Biochemist: The target is a MAE_28990/MAE_18760 family HEPN-like nuclease from Cystobacterineae.

Target sequence: MLHSQRAEAYQRLKEVRLTLETIKSLESTDVLVPDPSNVTVLRGLYYVHLYAALEFTVNSATQAVLQQIAALNVRYSDFVPSLYSIALDGAFKSVRDARSEQWKKRLALLATQFSNDTCTVSPVVFSSDLQNIWYKTLVELFDCLGITSLPVPDIRLKQYIDEIVEKRNAVAHGRESPILAAAGRRSPDLEQRYDAVSKTIDYLFDCFEGYLQRRDFVRQDQRAAYP

Starting minibinder: SDELVLTEEEYEEIYSLDDDDKSEVFSFMFNLDAARSREAFLKFASANRDEIREFLEEGSKAAELMRRFFFRGARRLFPDYSDDDVVALLDQ

A model of the two together, with the target as the first chain:
Amino acid sequence: MLHSQRAEAYQRLKEVRLTLETIKSLESTDVLVPDPSNVTVLRGLYYVHLYAALEFTVNSATQAVLQQIAALNVRYSDFVPSLYSIALDGAFKSVRDARSEQWKKRLALLATQFSNDTCTVSPVVFSSDLQNIWYKTLVELFDCLGITSLPVPDIRLKQYIDEIVEKRNAVAHGRESPILAAAGRRSPDLEQRYDAVSKTIDYLFDCFEGYLQRRDFVRQDQRAAYP
Amino acid sequence: SDELVLTEEEYEEIYSLDDDDKSEVFSFMFNLDAARSREAFLKFASANRDEIREFLEEGSKAAELMRRFFFRGARRLFPDYSDDDVVALLDQ
Repeated sequence: MLHSQRAEAYQRLKEVRLTLETIKSLESTDVLVPDPSNVTVLRGLYYVHLYAALEFTVNSATQAVLQQIAALNVRYSDFVPSLYSIALDGAFKSVRDARSEQWKKRLALLATQFSNDTCTVSPVVFSSDLQNIWYKTLVELFDCLGITSLPVPDIRLKQYIDEIVEKRNAVAHGRESPILAAAGRRSPDLEQRYDAVSKTIDYLFDCFEGYLQRRDFVRQDQRAAYP
Repeated sequence: SDELVLTEEEYEEIYSLDDDDKSEVFSFMFNLDAARSREAFLKFASANRDEIREFLEEGSKAAELMRRFFFRGARRLFPDYSDDDVVALLDQ
């Protein structure tokens, strides 16, 4: 279901691994000898590279999920309630922005959920919300899709995710030089962050594939209509 | 162990902050977490002395969180120190 997205994610992670192996090769093996300045810069830039693989994958996988949902032509009345957060995006915006007839628009929004019309889900409905992948961002994404599991296979990974995005923002926005951003982190620490992203990506794909296969976005009693 | 582990409640407190305060608290916490020896902690504390002294006296929620993490990080390395002993390290 998501084979091409998974393959692209692994290619991006392979590129990050090359950066990590270069860092490892340049680090001093003697605890009394300081690391050279080129490796200290590279360690800070590594956060940007690792984060880019995560952000790309979350966006790519999410768009592919929404594209596959859209292709099923699900009737509005058949969605699980959480999916209306996505399927009714336009109607929610119309109510929010209403200058007149607000009560009529609210009633129309509620009535749409019972409609037998098919829904055209926008595959890019989340695009502006997935520009900073905090752990909380992943929770909100899963909540909107109606996925009830945590967005990580191990709760200990959320701290690494938040560190990675914070360090990307610090480096990319110029708040910290790369040297300062990664101060105190060496290749074993960076490998832990790599593993956290790799595990999160694998888990995300497993969650999304299971979600699509089971039709978890469709009400249980209507799933037989969408084989 | 080596890592500062935040409680679920602490995460929710940080997420409730506006974006600037959230970024400040996470930045402080992750840089503190990276200071894993007494020498590294003293360098971190010296480099951030003014910011630490400011949040030690500030009443904001962000300051409260950073104080909590600061003392926890210090106790990881100086387990027998009182809060006053930890604050005294800023003068070194």

Structural biologist: Every structure and binding outcome here comes from computation rather than experiment.

Biochemist: The first round changes the binder's glutamate 8 to aspartate and methionine 29 to phenylalanine. Glu8 forms a salt bridge with target Lys158, and Met29 grazes target Gln159. Keep, cut, or indifferent?

Structural biologist: Keep; predicted binding improves, making this the current lead. Asp8 retains the salt bridge, and Phe29 packs against Gln159. The ring probably offers a broader contact surface, though neither edit is tested alone.

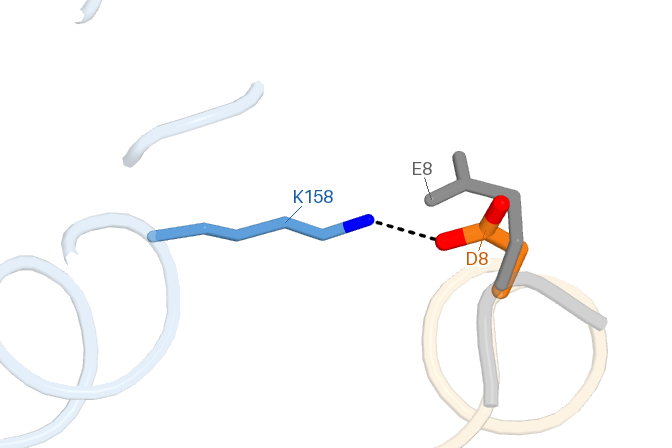
Glutamate 8 to aspartate beside target Lys158, with the old side chain gray, the new one orange and target residues blue. These views use one predicted model apiece and draw its polar contacts as dashes; only those that persist from model to model count as bonds in the text.

Biochemist: Next is tyrosine 15 to arginine. Tyr15 rests against target Lys136 and hydrogen-bonds to Asp162. What does that do to the strength of the complex?

Structural biologist: It weakens it greatly in the prediction, leaving no reliable pose. Arginine could pair with Asp162, but may fit poorly where a ring lies against a positively charged lysine.

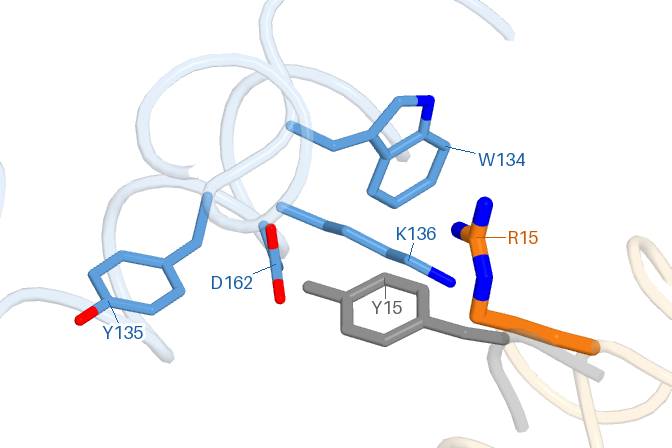
Tyrosine 15 to arginine, with target Trp134, Tyr135, Lys136 and Asp162.

Biochemist: Now serine 23 to arginine, serine 27 to isoleucine and phenylalanine 30 to methionine. On the target, Ser23 brushes Glu166 and Arg175, Ser27 hydrogen-bonds to Glu176, and Phe30 covers Gln159, Asp162, Glu163 and Glu166. The effect?

Structural biologist: Negative, and strongly so: the modelled binder has no dependable placement. Losing Phe30's broad packing is a plausible cause, but so is crowding from replacing the serines.

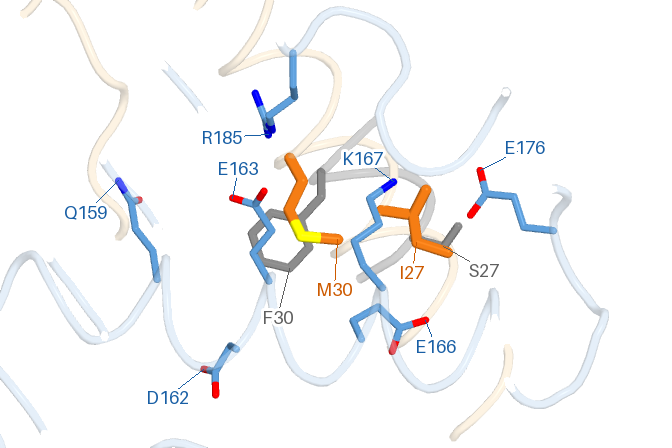
Phenylalanine 30 to methionine and serine 27 to isoleucine, near target Gln159, Asp162, Glu163, Glu166 and Glu176.

Biochemist: Take valine 5 to glutamate, lysine 22 to methionine and valine 87 to glutamate. Val5 skims target Gln159, Lys22 lies against target Trp134, and Val87 has no lasting contact. Is the binder improved?

Structural biologist: It appears so from the prediction, and all three edits enter the current lead. Met22 packs against both Trp134 and Lys136, while neither glutamate gains a contact. An uncharged chain may sit more comfortably beside that lysine, though the credit can't be divided.

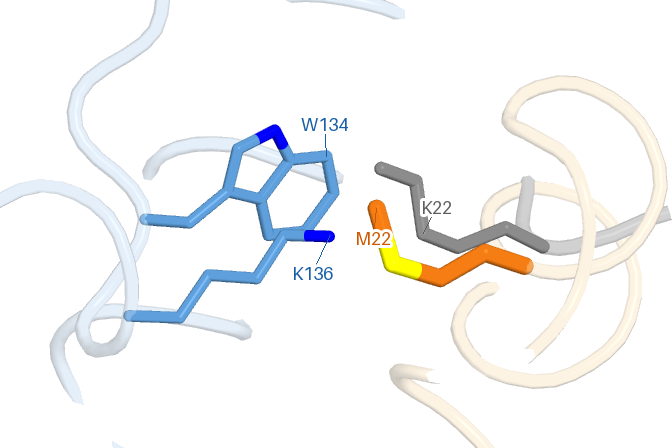
Lysine 22 to methionine, with target Trp134 and Lys136.

Biochemist: Then tyrosine 11 to serine with phenylalanine 26 to arginine. Tyr11 packs against target Lys158 and Gln159 and hydrogen-bonds to the latter's backbone; Phe26 contacts target Trp134, Asp162 and Glu166. Does association weaken or strengthen?

Structural biologist: It is predicted to weaken. Ser11 hardly reaches Lys158, Arg26 loses the Asp162 packing, and the binder's Met22 loses both its partners. Removing two rings probably leaves the interface underfilled.

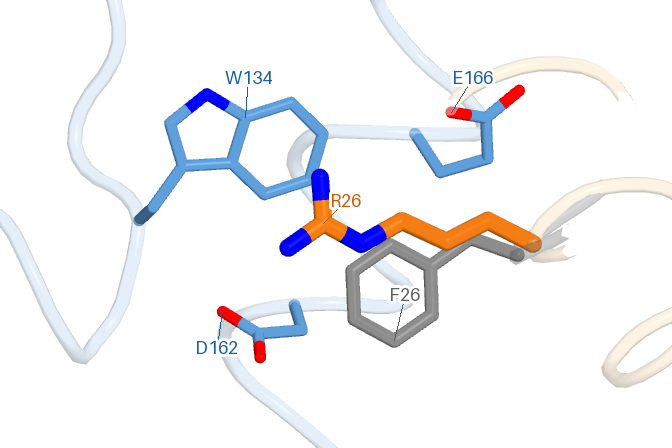
Phenylalanine 26 to arginine, with target Trp134, Asp162 and Glu166.

Biochemist: Describe the change in predicted affinity from phenylalanine 26 to lysine alone, at that same Trp134, Asp162 and Glu166 patch.

Structural biologist: Predicted affinity falls sharply. Lys26 still touches Trp134 and Glu166 and gains a salt bridge to Asp162, but the binder's Met22 and Ser27 lose their packing. As with arginine, a complementary charge seems a poor substitute for a ring that supports neighboring contacts.

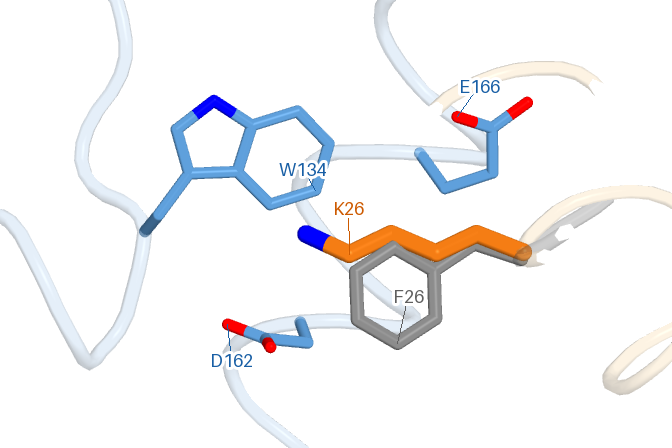
Phenylalanine 26 to lysine, with target Trp134, Asp162 and Glu166.

Biochemist: Give me a call on phenylalanine 29 to leucine, where the ring leans on target Gln159.

Structural biologist: Cut; computed binding worsens. Leu29 makes no persistent contact, and the binder's Leu6 loses its backbone hydrogen bond to Gln159. Leucine is hydrophobic too, but apparently lacks the reach.

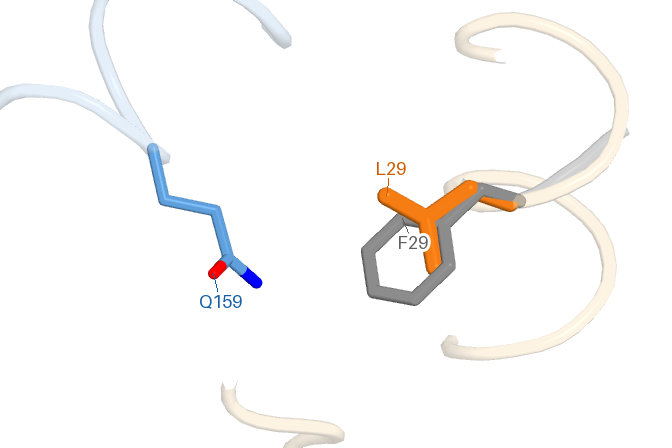
Phenylalanine 29 to leucine, beside target Gln159.

Biochemist: What does tyrosine 11 to phenylalanine do to the complex? Tyr11 has its packing against target Lys158 and Gln159, plus the hydrogen bond to the Gln159 backbone.

Structural biologist: It strengthens the modelled complex, and this becomes the current lead. Phe11 gives up the hydrogen bond, keeps both packing partners and adds Asp162. The ring probably settles better without a hydroxyl to accommodate.

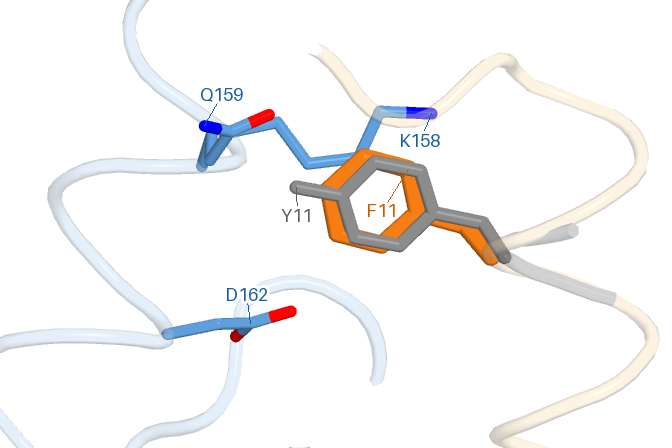
Tyrosine 11 to phenylalanine, with target Lys158, Gln159 and Asp162.

Biochemist: Now glutamate 3 to proline, phenylalanine 11 to leucine and tyrosine 15 to phenylalanine. Glu3 hydrogen-bonds to target Tyr160 and pairs with Arg193, close to like-charged Asp189. Phe11 spans target Lys158, Gln159 and Asp162; Tyr15 meets Lys136 and Asp162. What's the effect?

Structural biologist: Severely negative in the prediction, with no trustworthy pose. The edits remove a charged anchor, a ring and the hydroxyl that bonds to Asp162, and any of those could matter.

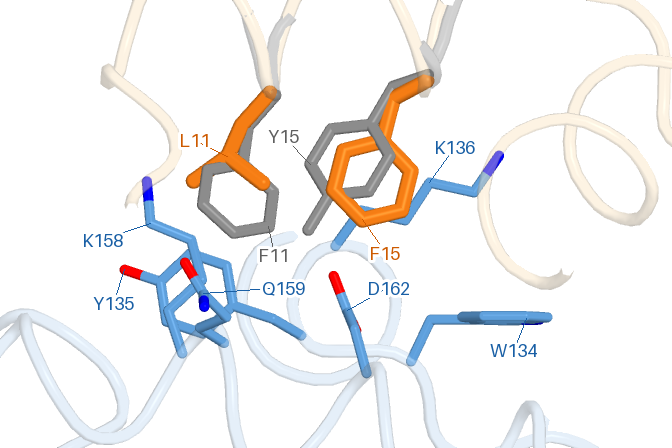
Tyrosine 15 to phenylalanine and phenylalanine 11 to leucine, overlaid on the earlier pose near target Lys136, Lys158, Gln159 and Asp162.

Biochemist: Is the binder improved by leucine 6 to phenylalanine with phenylalanine 11 to methionine? Leu6's backbone bonds to target Gln159, and Phe11 covers target Lys158, Gln159 and Asp162.

Structural biologist: It appears not; predicted binding worsens. Phe6 keeps the backbone bond and adds packing against Gln159, but Met11 retains only Lys158. A flexible chain likely can't cover what the flat ring does.

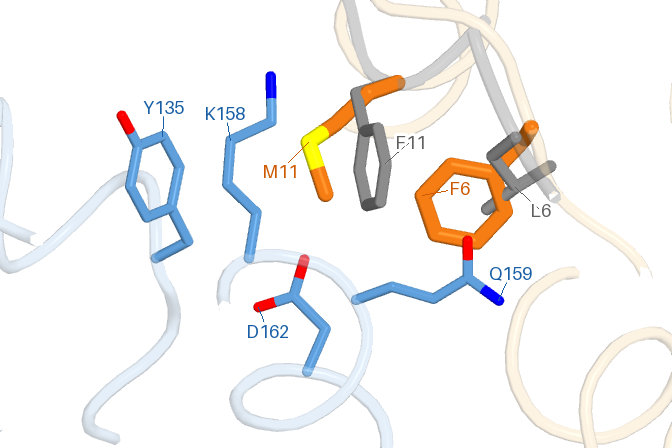
Phenylalanine 11 to methionine and leucine 6 to phenylalanine, with target Tyr135, Lys158, Gln159 and Asp162.

Biochemist: Ala34 nestles against the target's loop at Gly184 and Arg185. Does alanine 34 to glycine weaken or strengthen association?

Structural biologist: It does neither in the prediction, so the current lead stays. Gly34 only brushes the loop. The binder's Ser23 and Arg36 lose hydrogen bonds to target Arg175 and Gly184, while Phe30's backbone gains one to Arg185, so the changes may roughly cancel.

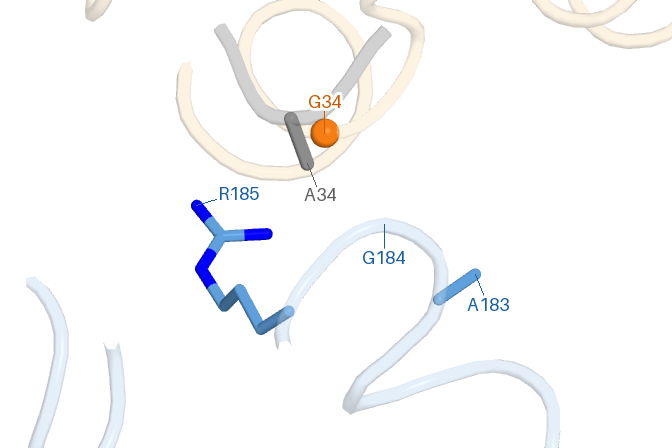
Alanine 34 to glycine, with target Ala183, Gly184 and Arg185.

Biochemist: Describe predicted affinity after phenylalanine 29 to glutamine and alanine 34 to tyrosine. The old residues touch target Gln159 and the Gly184–Arg185 loop, respectively.

Structural biologist: Predicted affinity drops steeply. Tyr34 keeps the loop contacts, adds target Asp189 and hydrogen-bonds to Arg193, but the binder's Glu3 loses its salt bridge to that arginine. Gln29 fails to hold Gln159, and Leu6's backbone bond goes, as with Leu29. Both the missing ring and the added bulk could contribute.

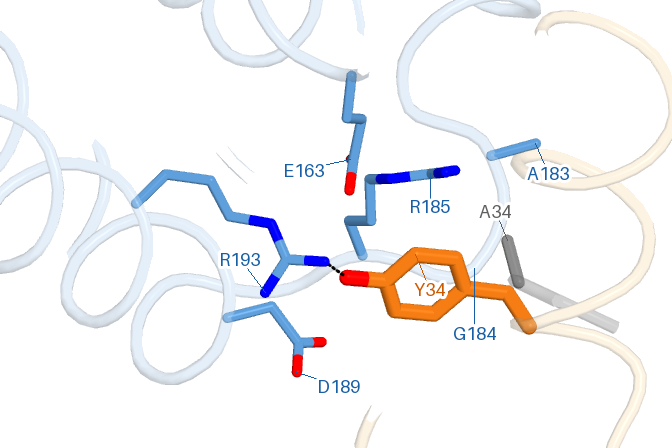
Alanine 34 to tyrosine, with target Gly184, Arg185, Asp189 and Arg193.

Biochemist: Consider leucine 6 to arginine, phenylalanine 26 to leucine and alanine 34 to serine. On the target, Leu6's backbone holds Gln159, Phe26 contacts Trp134, Asp162 and Glu166, and Ala34 meets Gly184 and Arg185. Your call?

Structural biologist: Cut; predicted binding is far worse, and the pose is uncertain. Given the lysine result, I suspect the loss of Phe26, but the other edits can't be excluded.

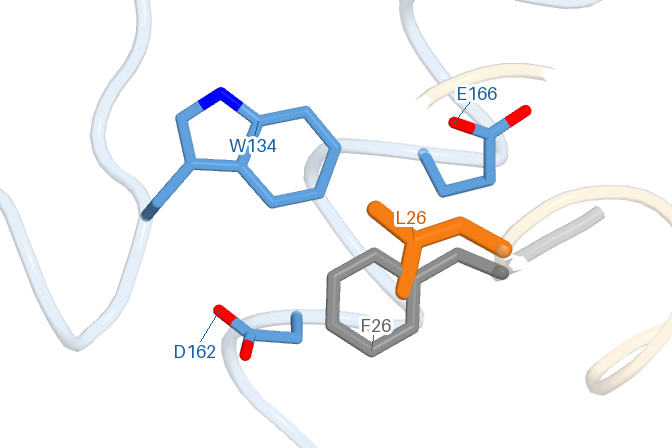
Phenylalanine 26 to leucine, overlaid on the earlier pose with target Trp134, Asp162 and Glu166.

Biochemist: What about tyrosine 15 to tryptophan with serine 27 to asparagine? Tyr15 touches target Lys136 and bonds to Asp162, while Ser27 sits against target Glu166.

Structural biologist: That weakens the computed complex. Trp15 keeps both partners and adds target Tyr135 and Lys158, and Asn27 gains a hydrogen bond to Glu176. Yet the binder's Met22, Ser23 and Phe30 lose contacts with Lys136, Arg175 and Glu166, respectively. The larger side chains may displace their neighbors.

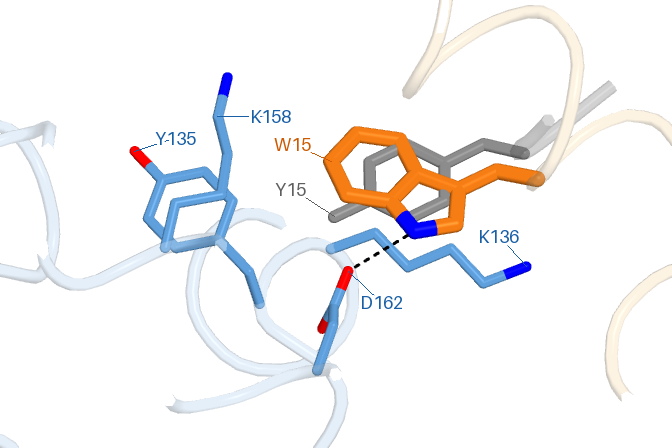
Tyrosine 15 to tryptophan, with target Tyr135, Lys136, Lys158 and Asp162.

Biochemist: Take aspartate 8 to glutamate, tyrosine 15 to phenylalanine and serine 27 to arginine. Asp8 pairs with target Lys158, Tyr15 engages Lys136 and Asp162, and Ser27 contacts Glu166. The effect on binding?

Structural biologist: Heavily negative by prediction, without a credible pose. Both variants carrying Phe15 fare this way, hinting that the bond to Asp162 matters, but each has other edits. Here Arg27 could also crowd the interface.

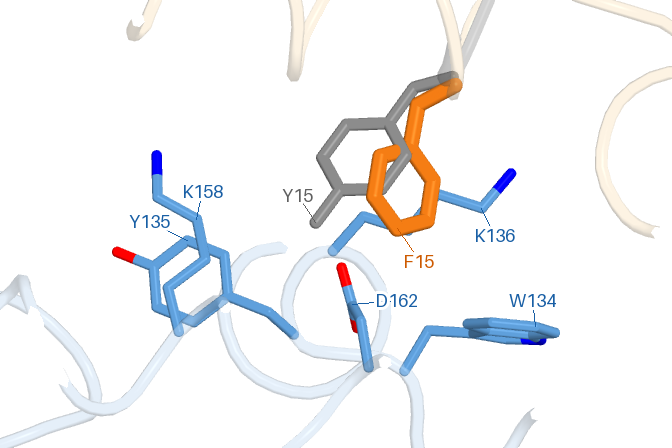
Tyrosine 15 to phenylalanine, overlaid on the earlier pose near target Lys136, Lys158 and Asp162.

Biochemist: Which design comes out best overall?

Structural biologist: The lead from round eight, carrying Glu5, Asp8, Phe11, Met22, Phe29 and Glu87. It is predicted to bind far better than the start, with a confidently modelled interface.

Final sequence: SDELELTDEEFEEIYSLDDDDMSEVFSFFFNLDAARSREAFLKFASANRDEIREFLEEGSKAAELMRRFFFRGARRLFPDYSDDDVEALLDQ

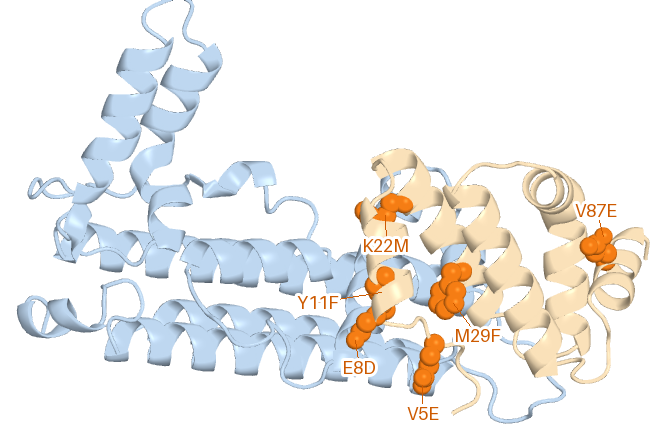
The final complex, with the target pale blue, the binder pale orange and side chains that differ from the start as orange spheres.

Biochemist: So what does this target want from a binder?

Structural biologist: The predictions favor aromatic rings against the target's helical stretch from Lys158 to Glu166, charged though it is. Binder Phe11, Phe26, Phe29 and Phe30 supply them, with single edits supporting the first three. Tyr15 adds a ring and a hydrogen bond to target Asp162, while Met22 appears to suit target Trp134 and Lys136.

Around that core, the favored design pairs binder Glu3, Asp8, Asp33 and Arg36 with target Arg193, Lys158, Arg185 and Asp189, respectively. Binder positions 23, 27 and 34 seem best kept small, although the larger replacements always come with other edits.

The predictions argue against trading the core rings for charged or aliphatic chains, and against pursuing a new salt bridge or hydrogen bond at the expense of neighboring packing.